Antibody replacements at the interface with ribosomal protein bL21

The target is large ribosomal subunit protein bL21 (rplU) from Prochlorococcus marinus.

Target sequence: MAEKPAAKPKAAAAKAEAKDQSDSYAIVEASGQQFWLQPNRYYDLDRLQAAVDDTVTLENVLLIKDGKNDTTVGQPYVKGASVELKVMDHRRGPKIIVYKMRPKKKTRRKNGHRQELTRVMVQSISIDGKALS

Starting Fv, with heavy (H:) and light (L:) chains each numbered sequentially: VH: QVQLQESGPGLVKPSQTLSLTCTVSGYSITSGYYWHWIRQHPGKGLEWIGSIYKRGSTDYNPSLKSLVTISADTSKNQFSLKLSSVTAADTAVYYCARSEFELLGYFDYWGQGTTVTVSS VL: DIQMTQSPSSVSASVGDRVTITCKASVGISSYVAWYQQKPGKAPEPLIYAASSLQSGVPSRFSGSGSGTDFTLTISSLQPEDFATYYCQQYLSFPLTFGQGTKLEIK

The predicted pose of the binder on its target:
Amino acid sequence: MAEKPAAKPKAAAAKAEAKDQSDSYAIVEASGQQFWLQPNRYYDLDRLQAAVDDTVTLENVLLIKDGKNDTTVGQPYVKGASVELKVMDHRRGPKIIVYKMRPKKKTRRKNGHRQELTRVMVQSISIDGKALS
Amino acid sequence: QVQLQESGPGLVKPSQTLSLTCTVSGYSITSGYYWHWIRQHPGKGLEWIGSIYKRGSTDYNPSLKSLVTISADTSKNQFSLKLSSVTAADTAVYYCARSEFELLGYFDYWGQGTTVTVSS
Amino acid sequence: DIQMTQSPSSVSASVGDRVTITCKASVGISSYVAWYQQKPGKAPEPLIYAASSLQSGVPSRFSGSGSGTDFTLTISSLQPEDFATYYCQQYLSFPLTFGQGTKLEIK
Repeated sequence: MAEKPAAKPKAAAAKAEAKDQSDSYAIVEASGQQFWLQPNRYYDLDRLQAAVDDTVTLENVLLIKDGKNDTTVGQPYVKGASVELKVMDHRRGPKIIVYKMRPKKKTRRKNGHRQELTRVMVQSISIDGKALS
Repeated sequence: QVQLQESGPGLVKPSQTLSLTCTVSGYSITSGYYWHWIRQHPGKGLEWIGSIYKRGSTDYNPSLKSLVTISADTSKNQFSLKLSSVTAADTAVYYCARSEFELLGYFDYWGQGTTVTVSS
Repeated sequence: DIQMTQSPSSVSASVGDRVTITCKASVGISSYVAWYQQKPGKAPEPLIYAASSLQSGVPSRFSGSGSGTDFTLTISSLQPEDFATYYCQQYLSFPLTFGQGTKLEIK
């Protein structure tokens, strides 16, 4: 049981125990962006090469917060840290119309673009093989 | 109009496999929706069993994970639940339900429900 | 697992009354809450998603509010067809979980 800074009461340990790990998260780097990933929640990431139902492991973990208020900050990455994802689907995002303003003529040019996305479910966040969730 | 209809045996013996099928009309199950099984125990609340996306991606309630299989038959526009090694605790009303891709886990359409009793 | 706790377990009210049902999540779930109405012998029907967004076809006397851990369903003026059991449900994370229900009875 995680110890609260103010006290170490036996009764508090029994009551507050283990049930609340939902505050755990990892900040990972993928495709030049940062993502705040929580266990058992899905996210839409840039297209991954894995097949549906495959597991993908992300190791570029910048920060991990344990639900017990322990934070581990990477230099730049947290050694031994990983996030396990399950691929749920590959999709193209909504069509985005890109406008370019031409100052002299106020002409707009439409370009259709749809971002390639992969939906993933976060299975676990681990440090040194020990899952936080 | 989208409609979901559960079908399957209403009585199952302990230790057998419960098999239910949800027939979807008015919409293709391979479109961008998630398809779920949810059950309601007598006098108790609702319990999510699991979901399937299109033909293959499944997620299950961890409390049932080793016992549950959800699958799809796109040629019949159906998805199915198999629950192995049933006991009296699996007696419930079983619902199929749908959620939108963008609102995964919010159930915007439900079937009528089918009662399954597990008894010797 | 995220636990959803509803209160009260039951409420008796008269047609025309304003009724408030609350739901508390065991951890912060932002606005990932839905509400459902279930009449005896019928499947649950969606009322509200995203804590406060009204499902299409639901009367405007129903409203939802809250964010974080505390959520409320309000019926501003009860109609005879509103006597039912109401469930909250979180959809932030798997497993998807429901409150235990609140039975709304005629007084």

All structures and binding changes described here are computational predictions, not experimental observations.

Round 1. Following L:S93N, in CDR-L3, the binder is predicted to hold the target less tightly than the starting design. Neither version has a reliable pose, so contacts cannot explain the drop. The starting design remains the template, the best design so far and the basis for the next replacement.

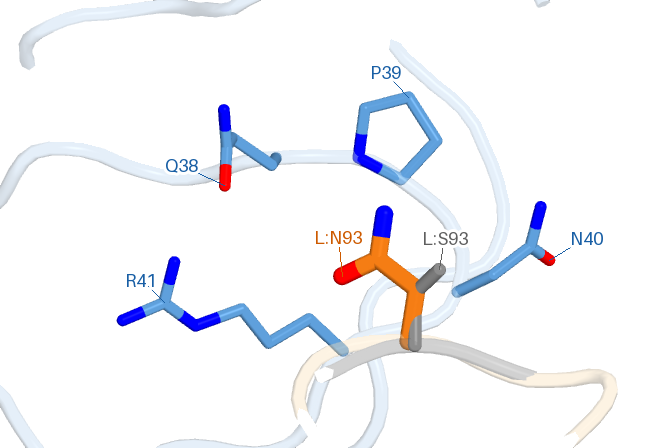
L:S93N is shown near target Q38, P39, N40 and R41, with the old side chain gray, the new one orange and target residues blue. Only one of the repeated predictions is pictured each time, with dashes for its possible hydrogen bonds; a bond that most other predictions lack is treated as absent in the text.

Round 2. The predicted effect of H:R55S, in CDR-H2, is that binding gets much stronger. A defined pose emerges, with H:S55 resting against target V52 and hydrogen bonding to the backbone of target M88. A short hydroxyl side chain plausibly fits close to this strand where a long arginine cannot. This variant becomes the template.

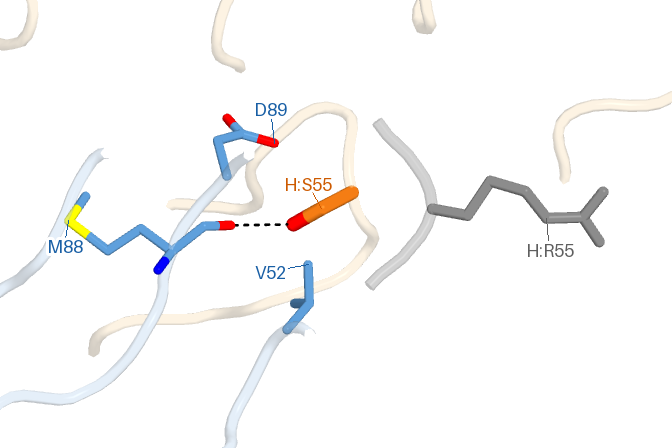
H:R55S is shown with target V52, M88 and D89, the old binder overlaid on the new pose.

Round 3. The H:E102K variant, set against the template, is a far weaker binder in the model. In CDR-H3, H:E102 forms a salt bridge with target R91, whereas the lysine variant cannot be placed reliably. Reversing the charge probably turns attraction into repulsion. The glutamate stays.

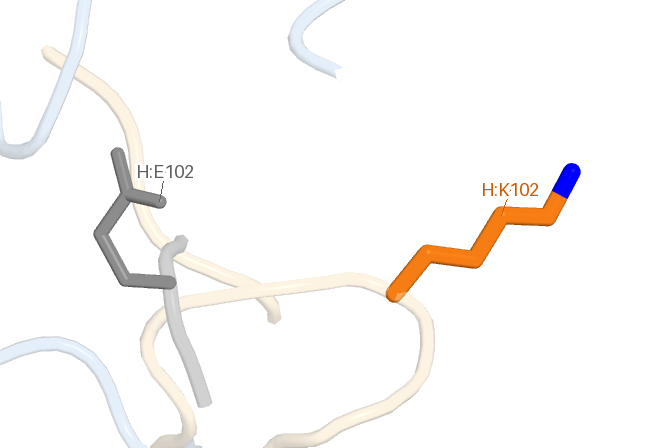
H:E102K is shown with the old binder overlaid on the new pose and no target residue near enough to draw.

Round 4. Modeling suggests that, upon H:S55W + L:V27M, the binder loses much of its affinity. H:W55 still meets target V52 but lacks the hydrogen bond to target M88. In CDR-L1, L:V27 grazes target D20 and S22, while L:M27 lies against target Q21. The pose shifts, adding contacts with target M1 and K19. The loss fits a preference for a small residue at H:55, although neither replacement is tested alone. Both are dropped.

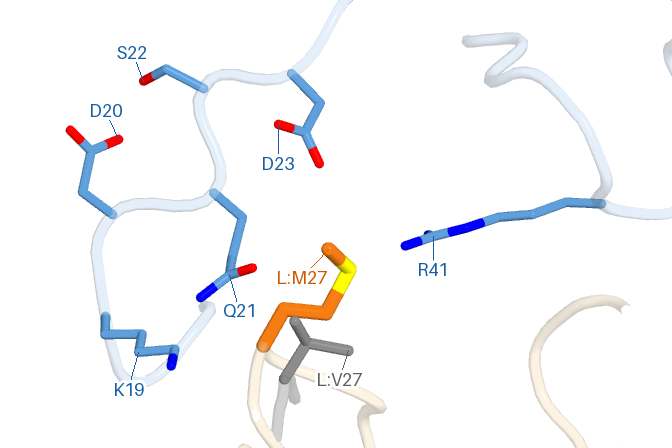
L:V27M is shown with target K19, D20, Q21, S22, D23 and R41.

Round 5. In predicted binding, L:V27E + L:F94Q greatly underperforms the template. Beforehand, L:F94 in CDR-L3 sits against target M121 and shares a backbone hydrogen bond with target N40. Afterward, no dependable pose remains. Glutamine may sacrifice hydrophobic packing, and glutamate may be repelled by target D20, but the effects cannot be separated. The template stands.

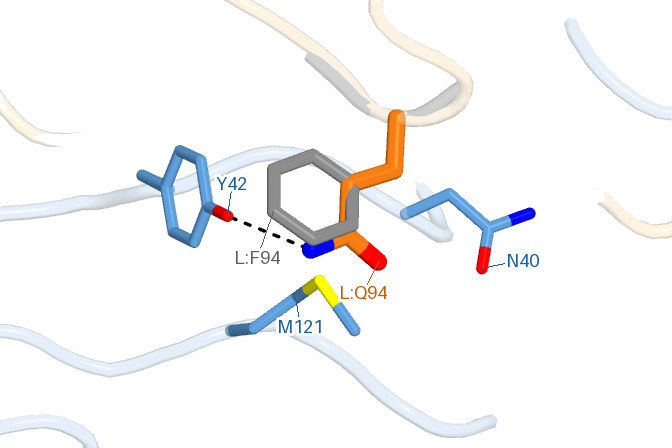
L:F94Q is shown with target N40, Y42 and M121, the old binder overlaid on the new pose.

Round 6. The H:K54H + L:V27Q variant has improved predicted binding. In CDR-H2, H:K54 has no lasting target contact, whereas H:H54 leans on target D89. L:Q27 stays peripheral, brushing target D20 and R41. As the pose shifts, H:S55 also reaches target D89 and L:F94 reaches target Y42. This added packing may explain the gain, which belongs to the pair. Both replacements enter the template.

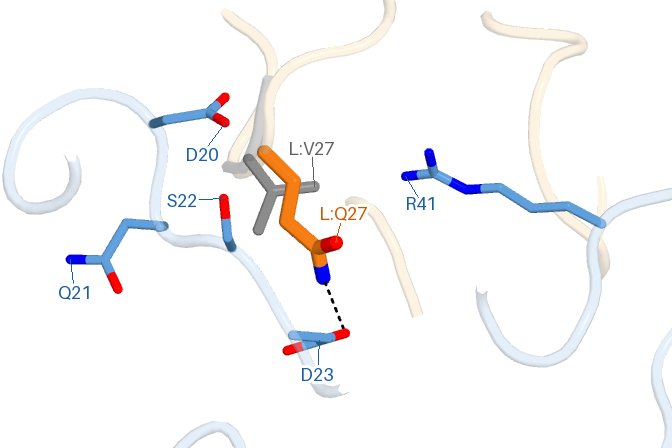
L:V27Q is shown with target D20, Q21, S22, D23 and R41.

Round 7. Following L:Q27H, the binder is expected to bind about as tightly as the template. The glutamine's glancing contacts give way to a hydrogen bond with target D23, and in the shifted pose L:S30 bonds to target E17. Exposed hydrogen bonds compete with water, which may be why these bring no clear benefit. L:Q27 is kept.

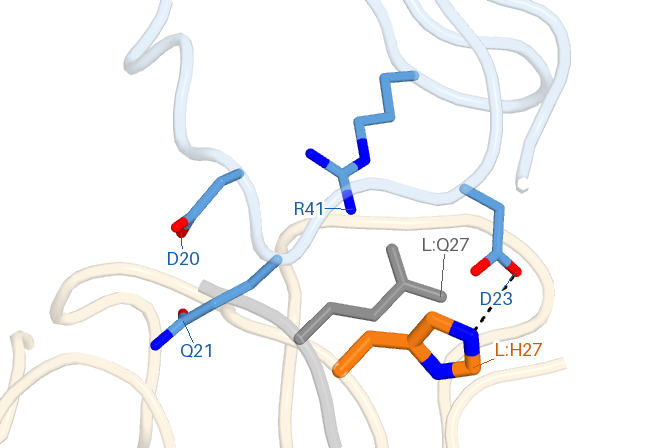
L:Q27H is shown with target D20, Q21, D23 and R41.

Round 8. The computed effect of H:L104K is that binding gets much weaker. H:L104, in CDR-H3, packs against target Y42, and with lysine the model finds no convincing pose. Leucine presumably suits the aromatic surface, where burying a charge would be costly. The template keeps leucine.

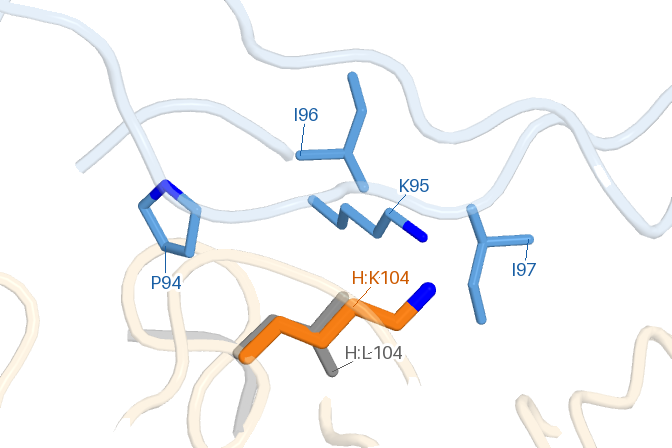
H:L104K is shown with target P94, K95, I96 and I97, the old binder overlaid on the new pose.

Round 9. Set against the template, H:H54K + H:S57D is predicted to be a far weaker binder. In the template's CDR-H2, H:H54 contacts target D89, while H:S57 hydrogen bonds to target D53 and touches target M88. The variant's placement is uncertain. Repulsion between H:D57 and target D53 is a plausible cause, though losing the histidine may also matter. Neither replacement is carried forward.

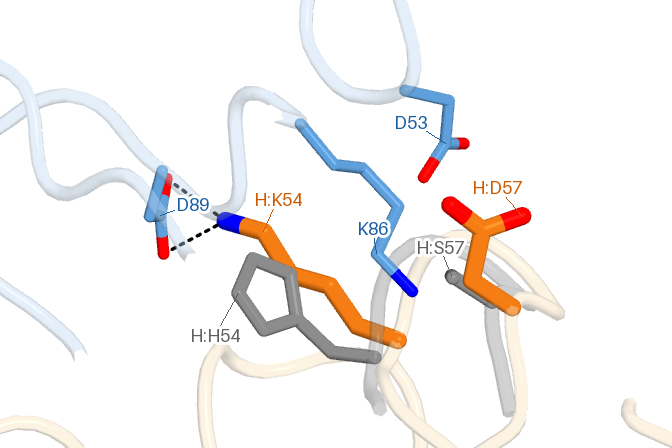
H:H54K + H:S57D is shown with target D53, K86 and D89, the old binder overlaid on the new pose.

Round 10. Modeling suggests that, upon H:S57Y, the binder roughly retains its affinity. Tyrosine gives up the bond to target D53 and lies against target K86 and M88. The pose moves, so target K86 loses its hydrogen bond to the H:T58 backbone and its salt bridge to H:D59, while L:G28 and L:T69 gain contacts with target R41 and K19, respectively. Gains and losses appear to cancel, and serine stays.

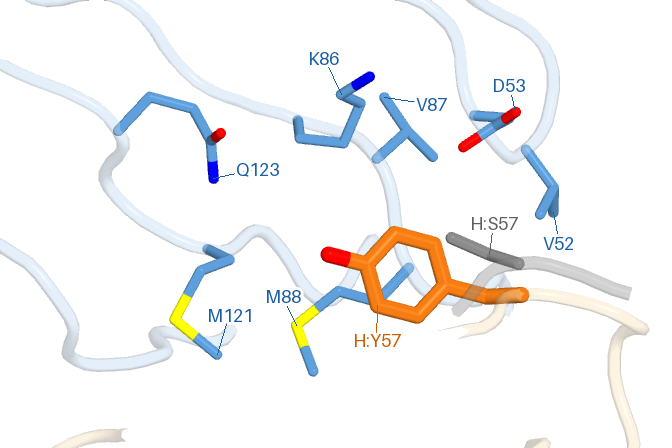
H:S57Y is shown with target V52, D53, K86, V87, M88, M121 and Q123.

Round 11. Modeled binding of H:F101Y + H:L104A falls far short of the template's. In CDR-H3, H:Y101 keeps the phenylalanine's contacts with target R91 and R119 and adds hydrogen bonds to target D44 and R119. H:A104 still meets target Y42. However, the pose shifts, and although target Y42 gains other partners, bonds from H:Y34, H:D59 and L:S93 to target D89, K86 and N40, respectively, disappear. Alanine may be too small to support the original arrangement, or the new hydroxyl may disturb it. The template is unchanged.

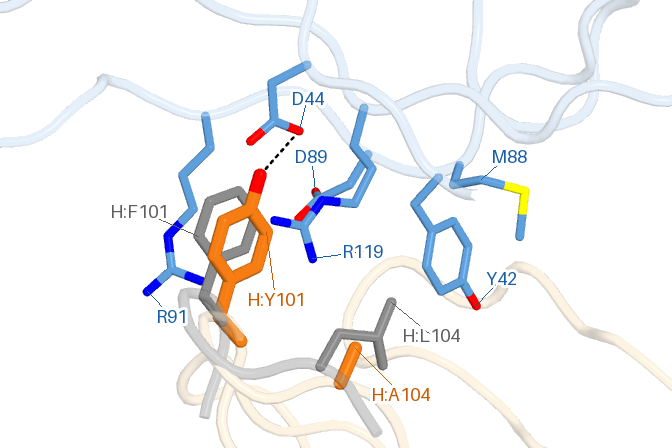
H:F101Y + H:L104A is shown with target Y42, D44, M88, D89, R91 and R119.

Round 12. In terms of predicted binding, H:F101W + L:L92N is improved. H:W101 preserves the contacts with target R91 and R119 and extends to target D44. In CDR-L3, L:N92 keeps the leucine's packing against target R41 and adds a backbone hydrogen bond to it. L:Y32 also engages that arginine, while L:S93 loses its bond to target N40 and L:F94 leaves target Y42. A broad indole ring suits arginine-rich surfaces, but the closer engagement of target R41 could matter as much. Both replacements join the template.

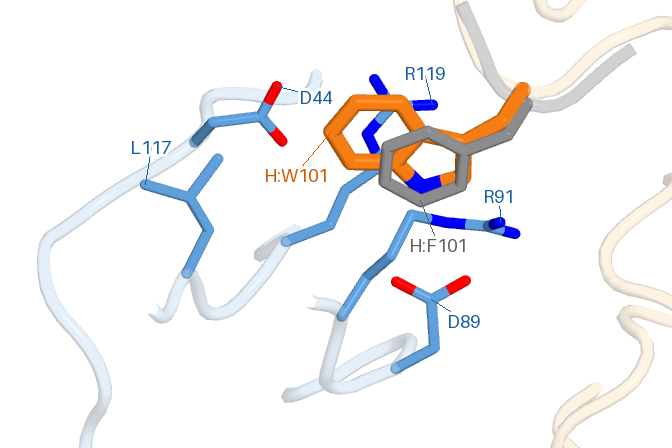
H:F101W is shown with target D44, D89, R91, L117 and R119.

Round 13. Following L:Y32F, in CDR-L1, the binder is predicted to hold on about as tightly as the template. Removing the hydroxyl costs a hydrogen bond to target R41, but the ring still rests there and also meets target P9 and A11. Several heavy-chain contacts change as the pose shifts, so the hydroxyl may be dispensable or its loss offset elsewhere. Tyrosine is retained.

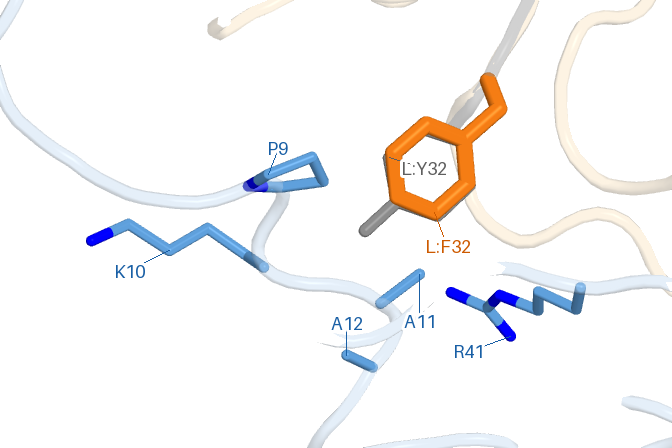
L:Y32F is shown with target P9, K10, A11, A12 and R41, the old binder overlaid on the new pose.

Round 14. The expected effect of H:Y33Q, in CDR-H1, is that binding gets neither clearly stronger nor weaker. The tyrosine has no persistent target contact, and glutamine only skims target R91, suggesting a peripheral position. New hydrogen bonds from H:H54 to target D89 and from L:N92 to target Q38 bring no evident gain. The template stays as it is.

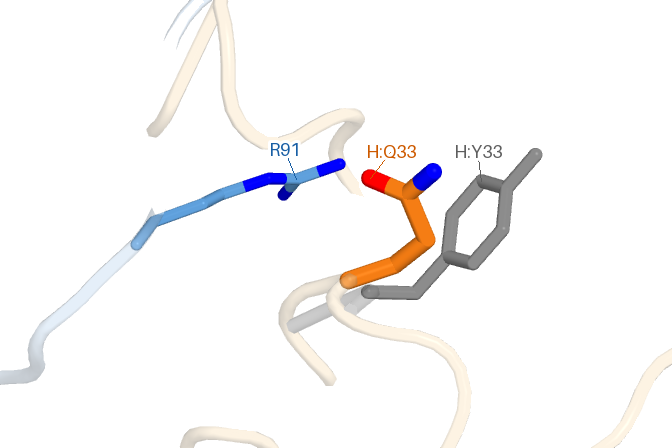
H:Y33Q is shown with target R91.

The best design overall is the round 12 template, carrying H:K54H + H:R55S + H:F101W + L:V27Q + L:L92N. It is predicted to bind far better than the start, with moderate confidence in the modeled interface.

Final sequence: VH: QVQLQESGPGLVKPSQTLSLTCTVSGYSITSGYYWHWIRQHPGKGLEWIGSIYHSGSTDYNPSLKSLVTISADTSKNQFSLKLSSVTAADTAVYYCARSEWELLGYFDYWGQGTTVTVSS VL: DIQMTQSPSSVSASVGDRVTITCKASQGISSYVAWYQQKPGKAPEPLIYAASSLQSGVPSRFSGSGSGTDFTLTISSLQPEDFATYYCQQYNSFPLTFGQGTKLEIK

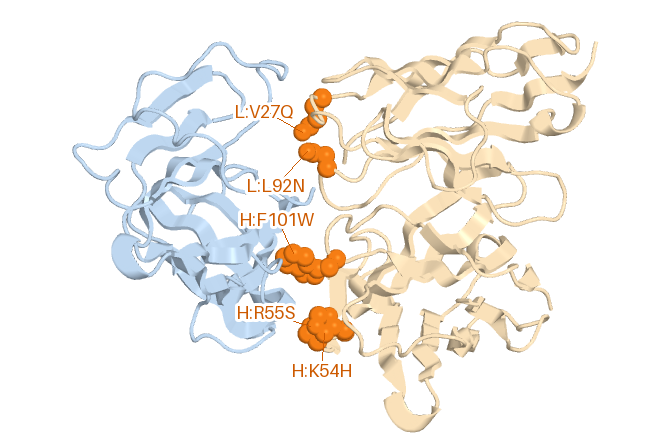
The final complex is shown with the target pale blue, the binder pale orange and side chains that differ from the start as orange spheres.

Against this target, the predictions favor three contact regions. In CDR-H2, they favor a small hydrogen-bonding serine at H:55 beside target V52 and M88, with H:H54 against target D89 and H:D59 paired with target K86. H:57 accepts serine or tyrosine. In CDR-H3, they favor an aromatic residue at H:101, tryptophan in the best design, against target R91 and R119, and hydrophobic leucine at H:104 on target Y42. Nearby, H:Y34 bonds to target D89 and R119. In the light chain, they favor an aromatic ring at L:32 alongside L:N92 at target R41, and L:F94 against target M121.

The predictions disfavor bulky residues at H:55 and lysine at H:102 or H:104. Acidic residues at H:57 or L:27, glutamine at L:94, tyrosine at H:101 and alanine at H:104 also call for caution, although each is seen only within a pair of replacements.